# Fitting a helical minibinder to a HicB-like antitoxin

A tyrosine on a short strand is the landmark of this site, which also takes in a helix bearing methionines and glutamates. The target is a HicB-like antitoxin domain-containing protein from Sneathia, and the binder is a 74-residue minibinder that meets it with two helices.

Target sequence: MAKEVIYPVIVTLTEDNFYEVNIPDFNLELGAYGETIEEAMNMALEVVSTMIYETGKIPSPSKIKELQKGLKENQFVGIVSFNPDYEYSLIKQVYKNKMVSLPSWLIELAKNKNINCSQLLQQALKKELKIKSID

Starting binder: ERREERREEEKEELLEIIKALEKLQKRHVKRMEKKVEEAAEAGDGEAYERGEERIRYYREVKREEIRRLREQIQ

Predicted structure:
């Protein structure tokens, strides 16, 4: 069961009123940005989720108090809450072909019964990976 | 030999990070380009110019981040 991980980030309000987000735990000086805090923080969550998903690594989060020590007047600490179970459910479904090798007798039996092999494989992988859907 | 295996693992990790950053860059530039197109269609010249400058800035920052990572691979 995956636990929620909370990543502190450094938000900078620029002179032209954009919010720029430094994500220290992923070494991203400009990890996200937006015209509003909501836009910038939503992008920051997307970035964190994508980096974790693509690299398979979940870095240990920095301590908030340590980040607060170095803040400039136009900066503050934001919070990115990464929940693996929830974030995987938001991944846009893109179906790609996966070539597998199966015994020929099994392939023929599955064909004769009109079995949806893709759906069965998806269900089995989700179970093995302990992924659950939200709605 | 073990030292060489660790260097190869570090290179592979850096390549995965670079690939993720390139994916994010393409996705976000596409979103910014869509906003710039919407500003042009609305006749909002200020939003258009701001969006174009933001795209150039974002690309420059991401190019530099990726360049630094590629240097670590060498």
């Amino acid at each position: 069961m995956a636990k929620e991980v909370i990543y502190p980030v450094i938000v900078t309000l620029t002179e032209d009123n954009f919010y720029e987000v430094n994500i220290p735990d992923f070494n991203l000086e400009l990890g996200a940005y937006g015209e509003t805090i909501e836009e910038a923080m939503n992008m920051a969550l997307e970035v964190v989720s994508t980096m974790i998903y693509e690299t398979g690594k979940i870095p240990s989060p920095s301590k908030i108090k340590e980040l607060q020590k170095g803040l400039k007047e136009n900066q503050f600490v934001g919070i990115v809450s990464f929940n693996p179970d929830y974030e995987y459910s938001l991944i846009k479904q893109v179906y790609k072909n996966k070539m597998v090798s199966l015994p020929s007798w099994l392939i023929e039996l599955a064909k004769n019964k009109n079995i949806n092999c893709s759906q069965l494989l998806q269900q089995a992988l989700k179970k093995e990976l302990k992924i659950k859907s939200i709605d | 030999e073990r030292r060489e295996e660790r260097r190869e693992e570090e290179k592979e990790e850096l390549l995965e990070i670079i690939k993720a950053l390139e994916k994010l860059q393409k996705r976000h530039v596409k979103r910014m380009e869509k906003k710039v197109e919407e500003a042009a269609e609305a006749g909002d010249g200020e939003a258009y110019e701001r969006g174009e400058e933001r795209i150039r800035y974002y690309r420059e920052v991401k190019r530099e981040e990726i360049r630094r990572l590629r240097e670590q691979i060498q």

All structures here are computed, so every effect on binding is a prediction and none is a measurement. Each candidate carries mutations in the binder and is compared with the template, the best design so far.

## The target's strands and acidic helix

Problem: Indicate whether lysine in place of Glu13, glutamine in place of Arg54 and glutamate in place of Lys62 together raise, lower or preserve binding.

Solution: They lower predicted binding sharply. Position 13 loses its salt bridge to the target's Lys57, while Gln54 still rests on the target's Phe18. Position 62 trades a hydrogen bond to the backbone of the target's Leu30 for one to Tyr33. The binder also shifts, loosening helix 1 from the target's Thr50 and Glu54, so no single cause stands out.

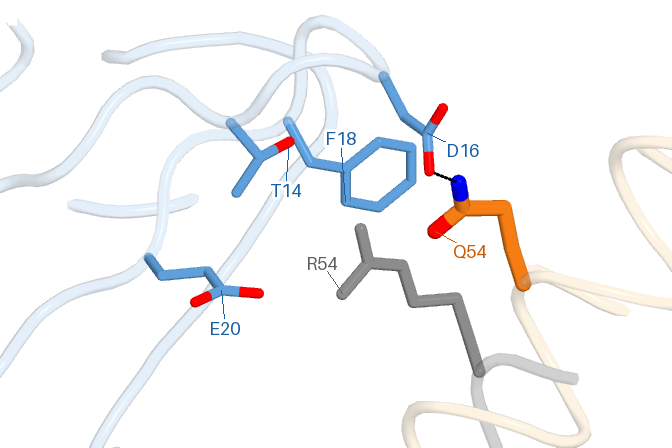
Glutamine (orange) in place of Arg54 (gray), with the target's Asp16, Phe18 and Glu20 (blue). Throughout, dashed lines are the polar contacts of just the one model drawn; some don't hold up in repeat predictions, and the text doesn't count them.

Problem: Do glutamine in place of Glu16, glutamate in place of Arg27 and histidine in place of Lys62 favour binding or disfavour it?

Solution: They disfavour it in the model. Arg27 forms a salt bridge with the target's Glu46 and a hydrogen bond with Thr50, whereas Glu27 brings negative charges together, a plausible penalty. His62 turns to the target's Tyr33, and Gln16 only grazes the surface.

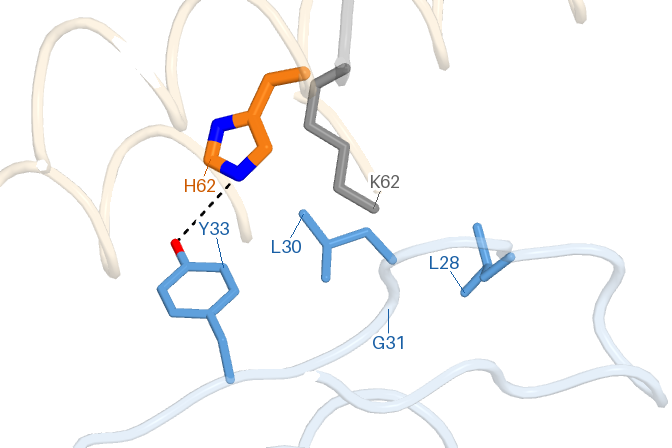
Histidine in place of Lys62, with the target's Leu30, Gly31 and Tyr33.

Problem: How do threonine in place of His28 and leucine in place of Val61 affect recognition of the target?

Solution: Predicted recognition suffers badly. Thr28 still touches the target's Met43 but lacks histidine's hydrogen bond to Glu46. Leu61 meets the target's Leu30 just as valine does. These modest contact changes do not explain so large a drop.

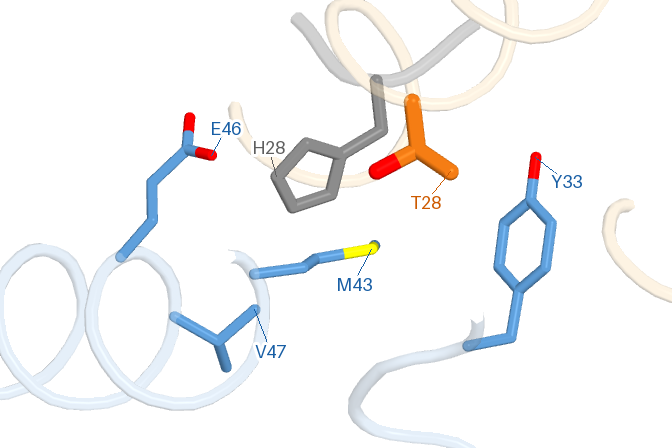
Threonine in place of His28, with the target's Tyr33, Met43 and Glu46.

## Around the target's Met51

Problem: Is binding raised, lowered or preserved by asparagine in place of Ala20 and phenylalanine in place of Arg50?

Solution: Predicted binding falls steeply, and the model cannot place the binder with confidence. In the template, Ala20 lies against the target's Met51 and Glu54, and Arg50 against Phe18. A larger, polar asparagine may not fit alanine's space, though either mutation could be responsible.

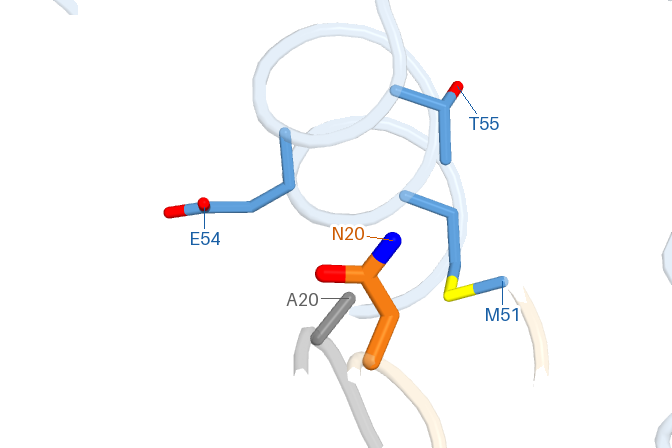
Asparagine in place of Ala20, with the target's Met51, Glu54 and Thr55.

Problem: Do aspartate in place of Lys23 and threonine in place of Arg27 favour or disfavour binding?

Solution: They are predicted to disfavour it. Asp23 turns a salt bridge with the target's Glu54 into a meeting of like charges, and the short Thr27 loses arginine's hold on the target's Glu46 and Thr50. This acidic face seems to suit long, positive side chains.

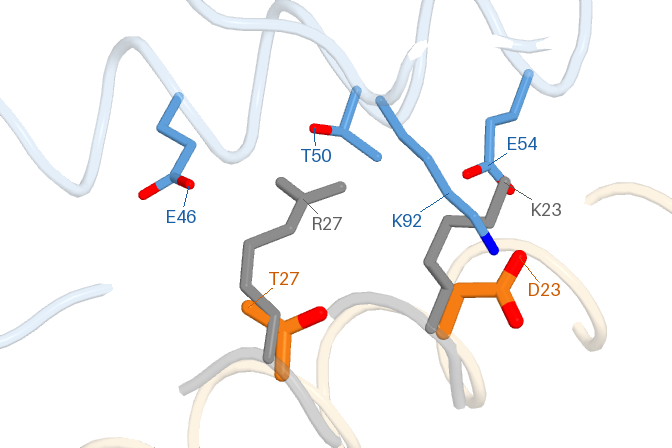
Aspartate in place of Lys23 and threonine in place of Arg27, with the target's Glu46, Thr50 and Glu54.

Problem: What happens to recognition with serine in place of Leu24 and arginine in place of His28?

Solution: Computed recognition is far poorer, and no reliable pose emerges. The template's Leu24 nestles among the target's Val47, Thr50 and Met51, with His28 nearby on Met43. Serine offers little to cover that nonpolar patch, and arginine brings a charge to its edge; both may contribute.

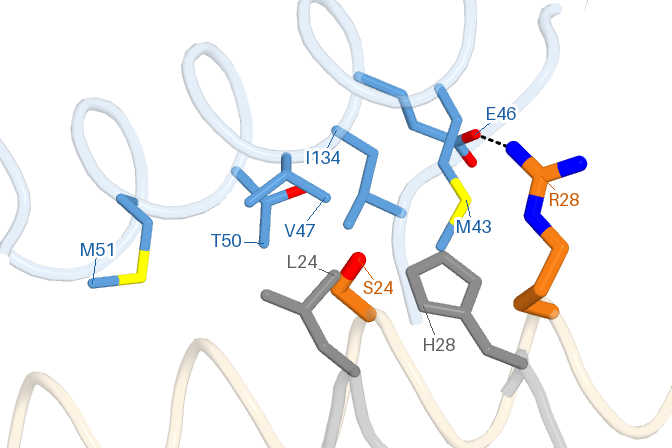
Serine in place of Leu24 and arginine in place of His28, with the target's Met43, Val47, Thr50 and Met51.

Problem: Indicate the effect on binding of arginine in place of Glu13, methionine in place of Ile17 and aspartate in place of Leu21.

Solution: Predicted binding is lower. Met17 gains contact with the target's Phe26, Asn27 and Met51, but Arg13 loses the pairing with the target's Lys57. Position 21 leaves the target's Met51 and sets a carboxylate against Leu28. A charge in such greasy surroundings may cost more than the new packing returns.

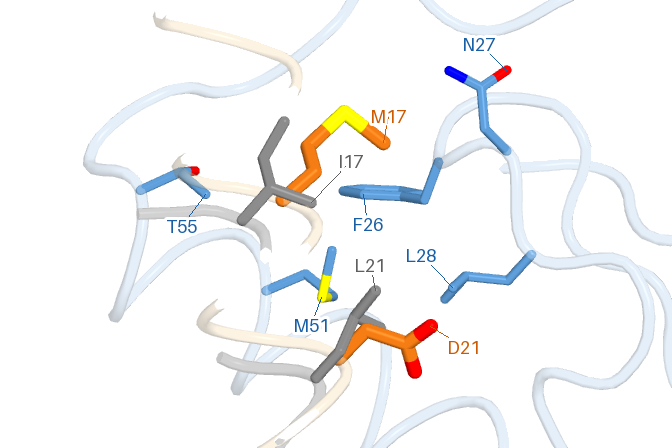
Methionine in place of Ile17 and aspartate in place of Leu21, with the target's Phe26, Leu28 and Met51.

Problem: Is binding favoured or disfavoured by tyrosine in place of Leu21, methionine in place of Leu24 and isoleucine in place of Val61?

Solution: It is strongly disfavoured in the prediction, which leaves the binder's placement uncertain. In the template, both leucines press on the target's Met51, and Val61 on Leu30. The replacements are all largely hydrophobic, which suggests that shape matters as well as greasiness.

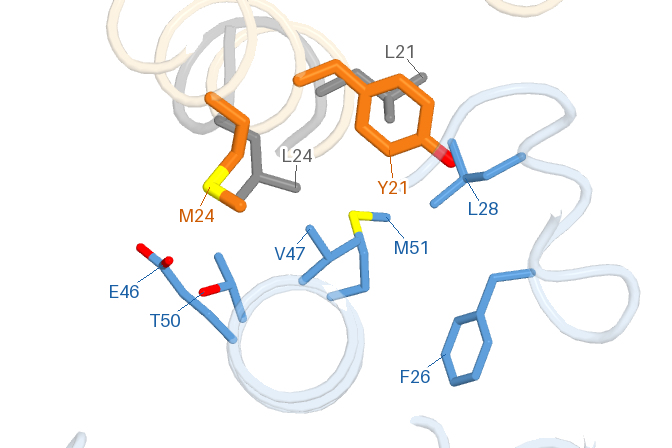
Tyrosine in place of Leu21 and methionine in place of Leu24, with the target's Leu28, Val47 and Met51.

## Helix 2 along the target's strands and loops

Problem: How well is the target recognised with arginine in place of Glu53 and arginine in place of Tyr57?

Solution: Predicted recognition improves. Glu53 has no lasting contact, whereas Arg53 forms a salt bridge with the target's Asp16. Position 57 exchanges packing on the target's Leu30 for a salt bridge with Glu20, while the binder's Tyr58 takes up Leu30 and its Glu65 settles on Leu28. Matching this acidic edge with positive charge probably helps, though the credit cannot be divided. This candidate becomes the template.

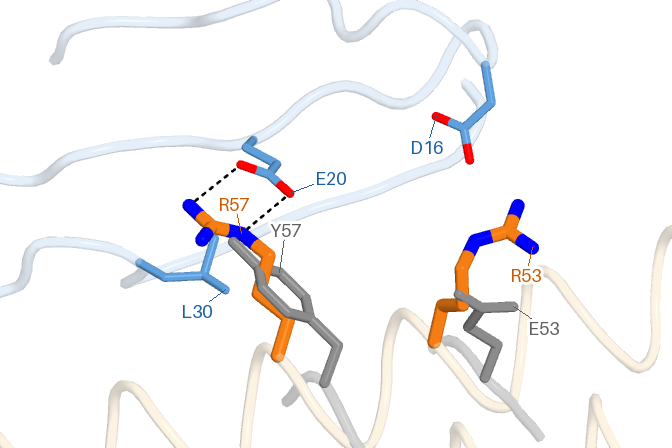
Arginines in place of Glu53 and Tyr57, with the target's Asp16, Glu20 and Leu30.

Problem: Do aspartate in place of Glu13 and proline in place of Glu65 raise, lower or preserve binding?

Solution: They lower predicted binding greatly, with no dependable pose. The template's Glu65 lies on the target's Leu28 and hydrogen-bonds to the backbone of Glu29. Proline cannot offer that bond and may kink helix 2, while the shorter Asp13 may fall short of the target's Lys57.

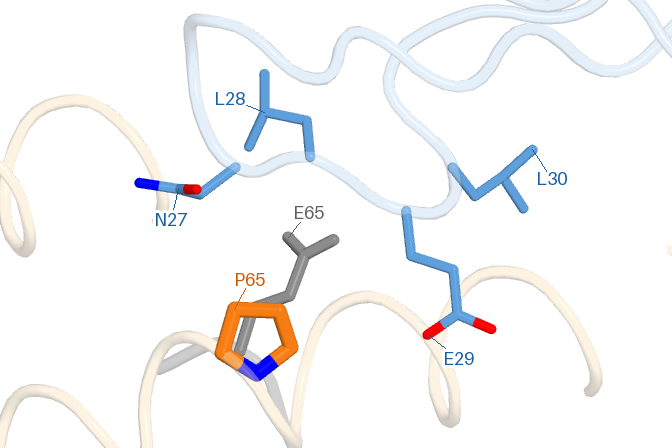
Proline in place of Glu65, laid onto the template's pose, with the target's Leu28 and Glu29.

Problem: Do asparagine in place of Leu21, glutamine in place of Arg27 and phenylalanine in place of Glu65 favour binding or disfavour it?

Solution: They heavily disfavour it in the model, which finds no convincing arrangement. Each removes chemistry the template uses: a nonpolar partner for the target's Met51, a positive charge for Glu46, and a hydrogen-bonding group for the backbone of Glu29. Their shares of the loss are unknown.

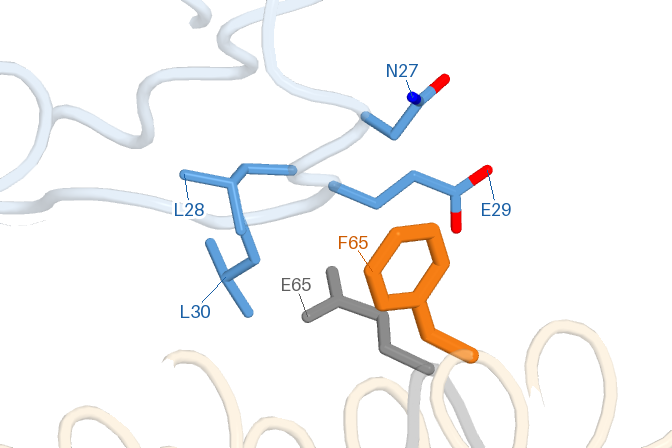
Phenylalanine in place of Glu65, with the target's Leu28, Glu29 and Leu30.

## Along the length of helix 1

Problem: How is recognition affected by glutamate in place of Arg6, asparagine in place of His28 and arginine in place of Lys35?

Solution: It is predicted to suffer. Position 6 stays clear of the target, and Arg35 keeps the salt bridge with the target's Glu39. Asn28 retains contact with the target's Met43 and a backbone hydrogen bond to Tyr33, but no longer packs on that tyrosine. Losing histidine's ring may matter.

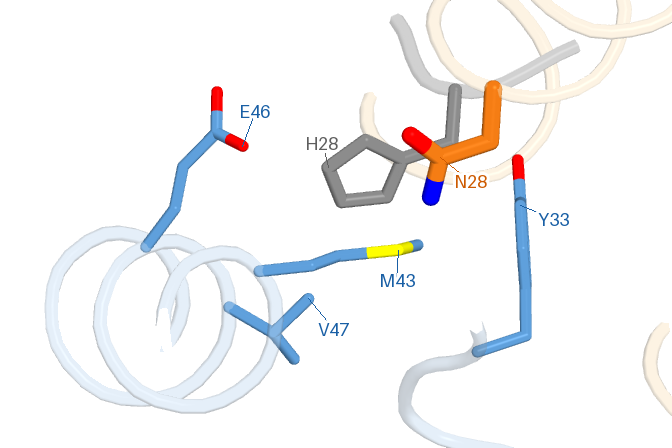
Asparagine in place of His28, with the target's Tyr33 and Met43.

Problem: Indicate whether lysine in place of Glu13, asparagine in place of Ala20 and lysine in place of Glu65 raise, lower or preserve binding.

Solution: Predicted binding drops a long way, and the pose is unresolved. Lys13 would face the like charge of the target's Lys57, Asn20 may again crowd the target's Met51, and Lys65 gives up the glutamate that bonds to the backbone of the target's Glu29.

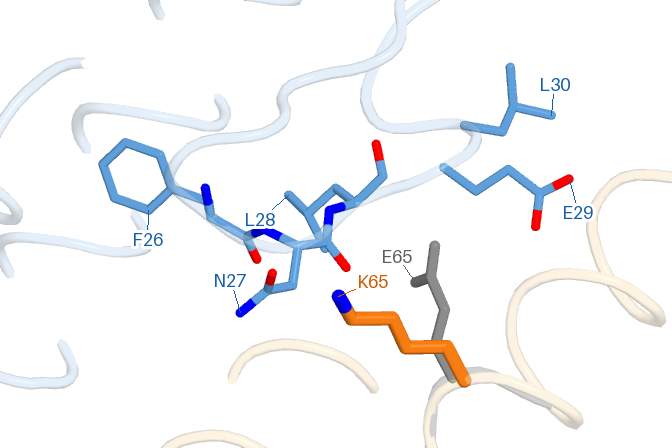
Lysine in place of Glu65, laid onto the template's pose, with the target's Leu28 and Glu29.

Problem: Is binding favoured or disfavoured by glutamine in place of Glu13, lysine in place of Glu16 and tyrosine in place of Ala39?

Solution: The prediction favours it. Gln13 stays against the target's Lys57 without a salt bridge, so that bridge appears dispensable. Position 16 goes from brushing the target's Thr55 to lying against it. Tyr39 reaches where alanine does not, hydrogen-bonding to the target's Glu35, which also pairs with the binder's Lys35. The gain belongs to the set, and this candidate becomes the template.

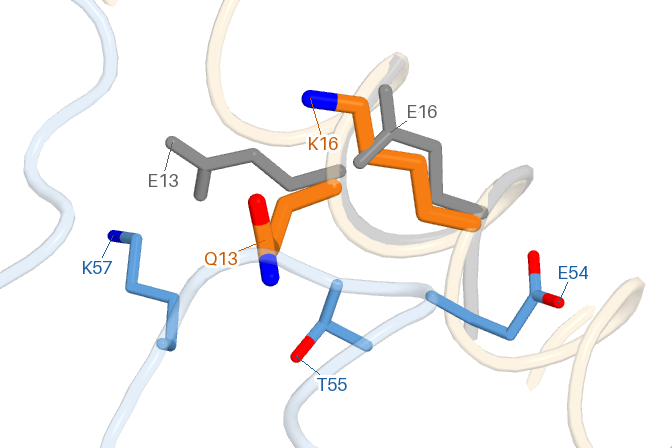
Glutamine in place of Glu13 and lysine in place of Glu16, with the target's Glu54, Thr55 and Lys57.

Problem: What do leucine in place of Arg2, asparagine in place of His28 and lysine in place of Glu37 do to recognition?

Solution: Modelled recognition declines. Positions 2 and 37 have no stable contact with the target before or after. Asn28 keeps the target's Met43 and even adds a backbone hydrogen bond to Tyr33, so the contacts do not account for the loss.

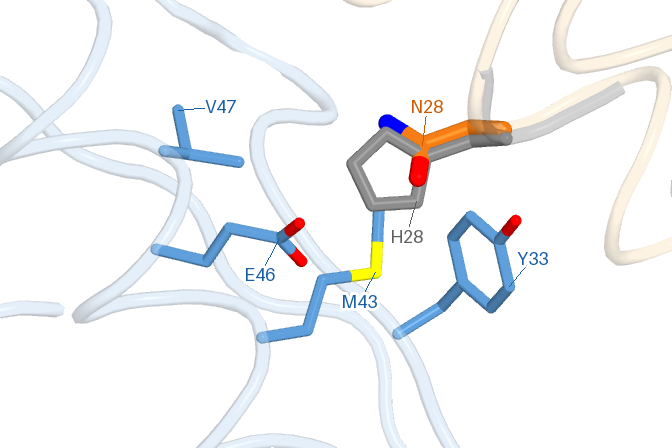
Asparagine in place of His28, with the target's Tyr33, Met43 and Val47.

Problem: Is binding raised, lowered or preserved by asparagine in place of His28 and glutamine in place of Arg59?

Solution: It is predicted to be lower. Position 59 remains off the interface, and Asn28 again touches the target's Met43 and bonds to Tyr33. Asparagine now recurs in weaker candidates with different companions, which suggests that histidine fits better, although the mutation is never tested alone.

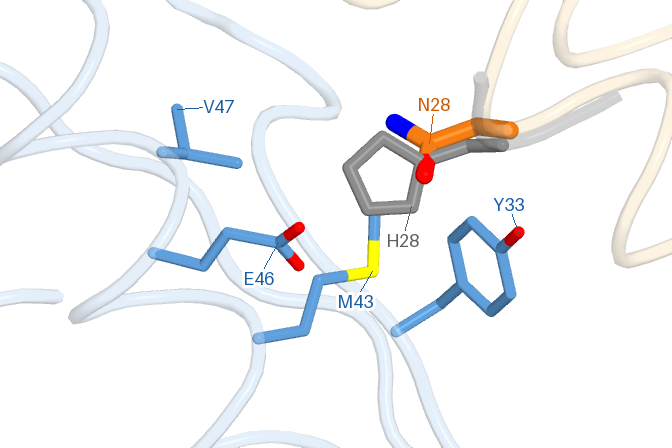
Asparagine in place of His28, with the target's Tyr33, Met43 and Glu46.

Problem: Do lysine in place of Leu24 and glutamate in place of Arg31 favour or disfavour binding?

Solution: They greatly disfavour predicted binding, and no trustworthy pose remains. Lysine would push a charge into leucine's seat among the target's Val47, Thr50 and Met51. Glu31 would probably repel the target's Glu46, with which Arg31 forms a salt bridge.

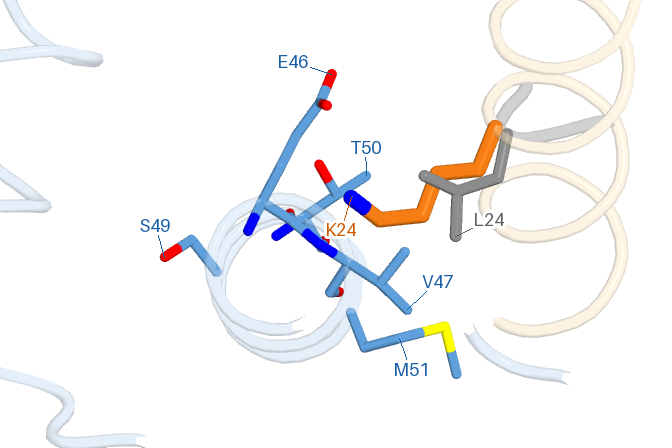
Lysine in place of Leu24, laid onto the template's pose, with the target's Val47, Thr50 and Met51.

## The whole interface

The best design carries Gln13, Lys16, Tyr39, Arg53 and Arg57. It is predicted to bind far better than the starting binder, with a confidently modelled interface.

Final binder: ERREERREEEKEQLLKIIKALEKLQKRHVKRMEKKVEEYAEAGDGEAYERGERRIRRYREVKREEIRRLREQIQ

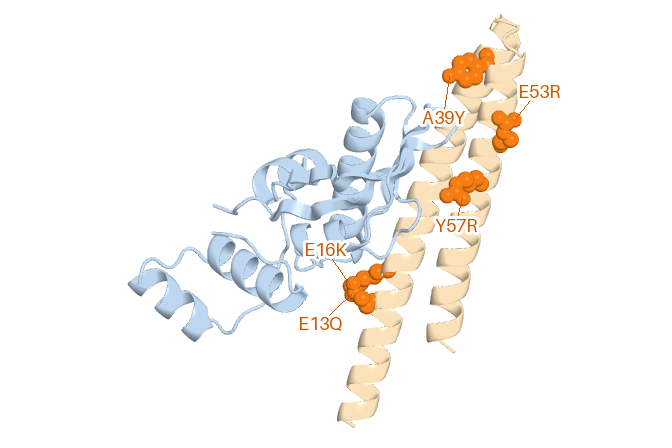
The final complex, with the target in pale blue, the binder in pale orange and the side chains that differ from the start as orange spheres.

Because mutations come in groups, each preference is an inference. At the centre, the predictions favour a small Ala20 and leucines at 21 and 24 over the target's patch of Val47, Thr50 and Met51, with His28 on the target's Met43. The binder's Met32 covers the target's Tyr33, and its Tyr58 and Val61 cover Leu30.

Around this core, they favour positive side chains facing the target's acids: Lys23 for Glu54, Arg27 and Arg31 for Glu46, Lys35 for Glu35 and Glu39, and Arg57 for Glu20. Arginine also suits the target's Asp16, although in the final model Arg54 supplies that bridge instead of Arg53. At the margins, Gln13, Lys16 and Tyr39 meet the target's Lys57, Thr55 and Glu35, while Lys62 and Glu65 hydrogen-bond to the backbone of its Leu30 and Glu29.

The predictions weigh against polar, charged or reshaped side chains at binder positions 20, 21 and 24, acids at 23, 27 and 31, positive charge at 13, and replacing His28 or Glu65.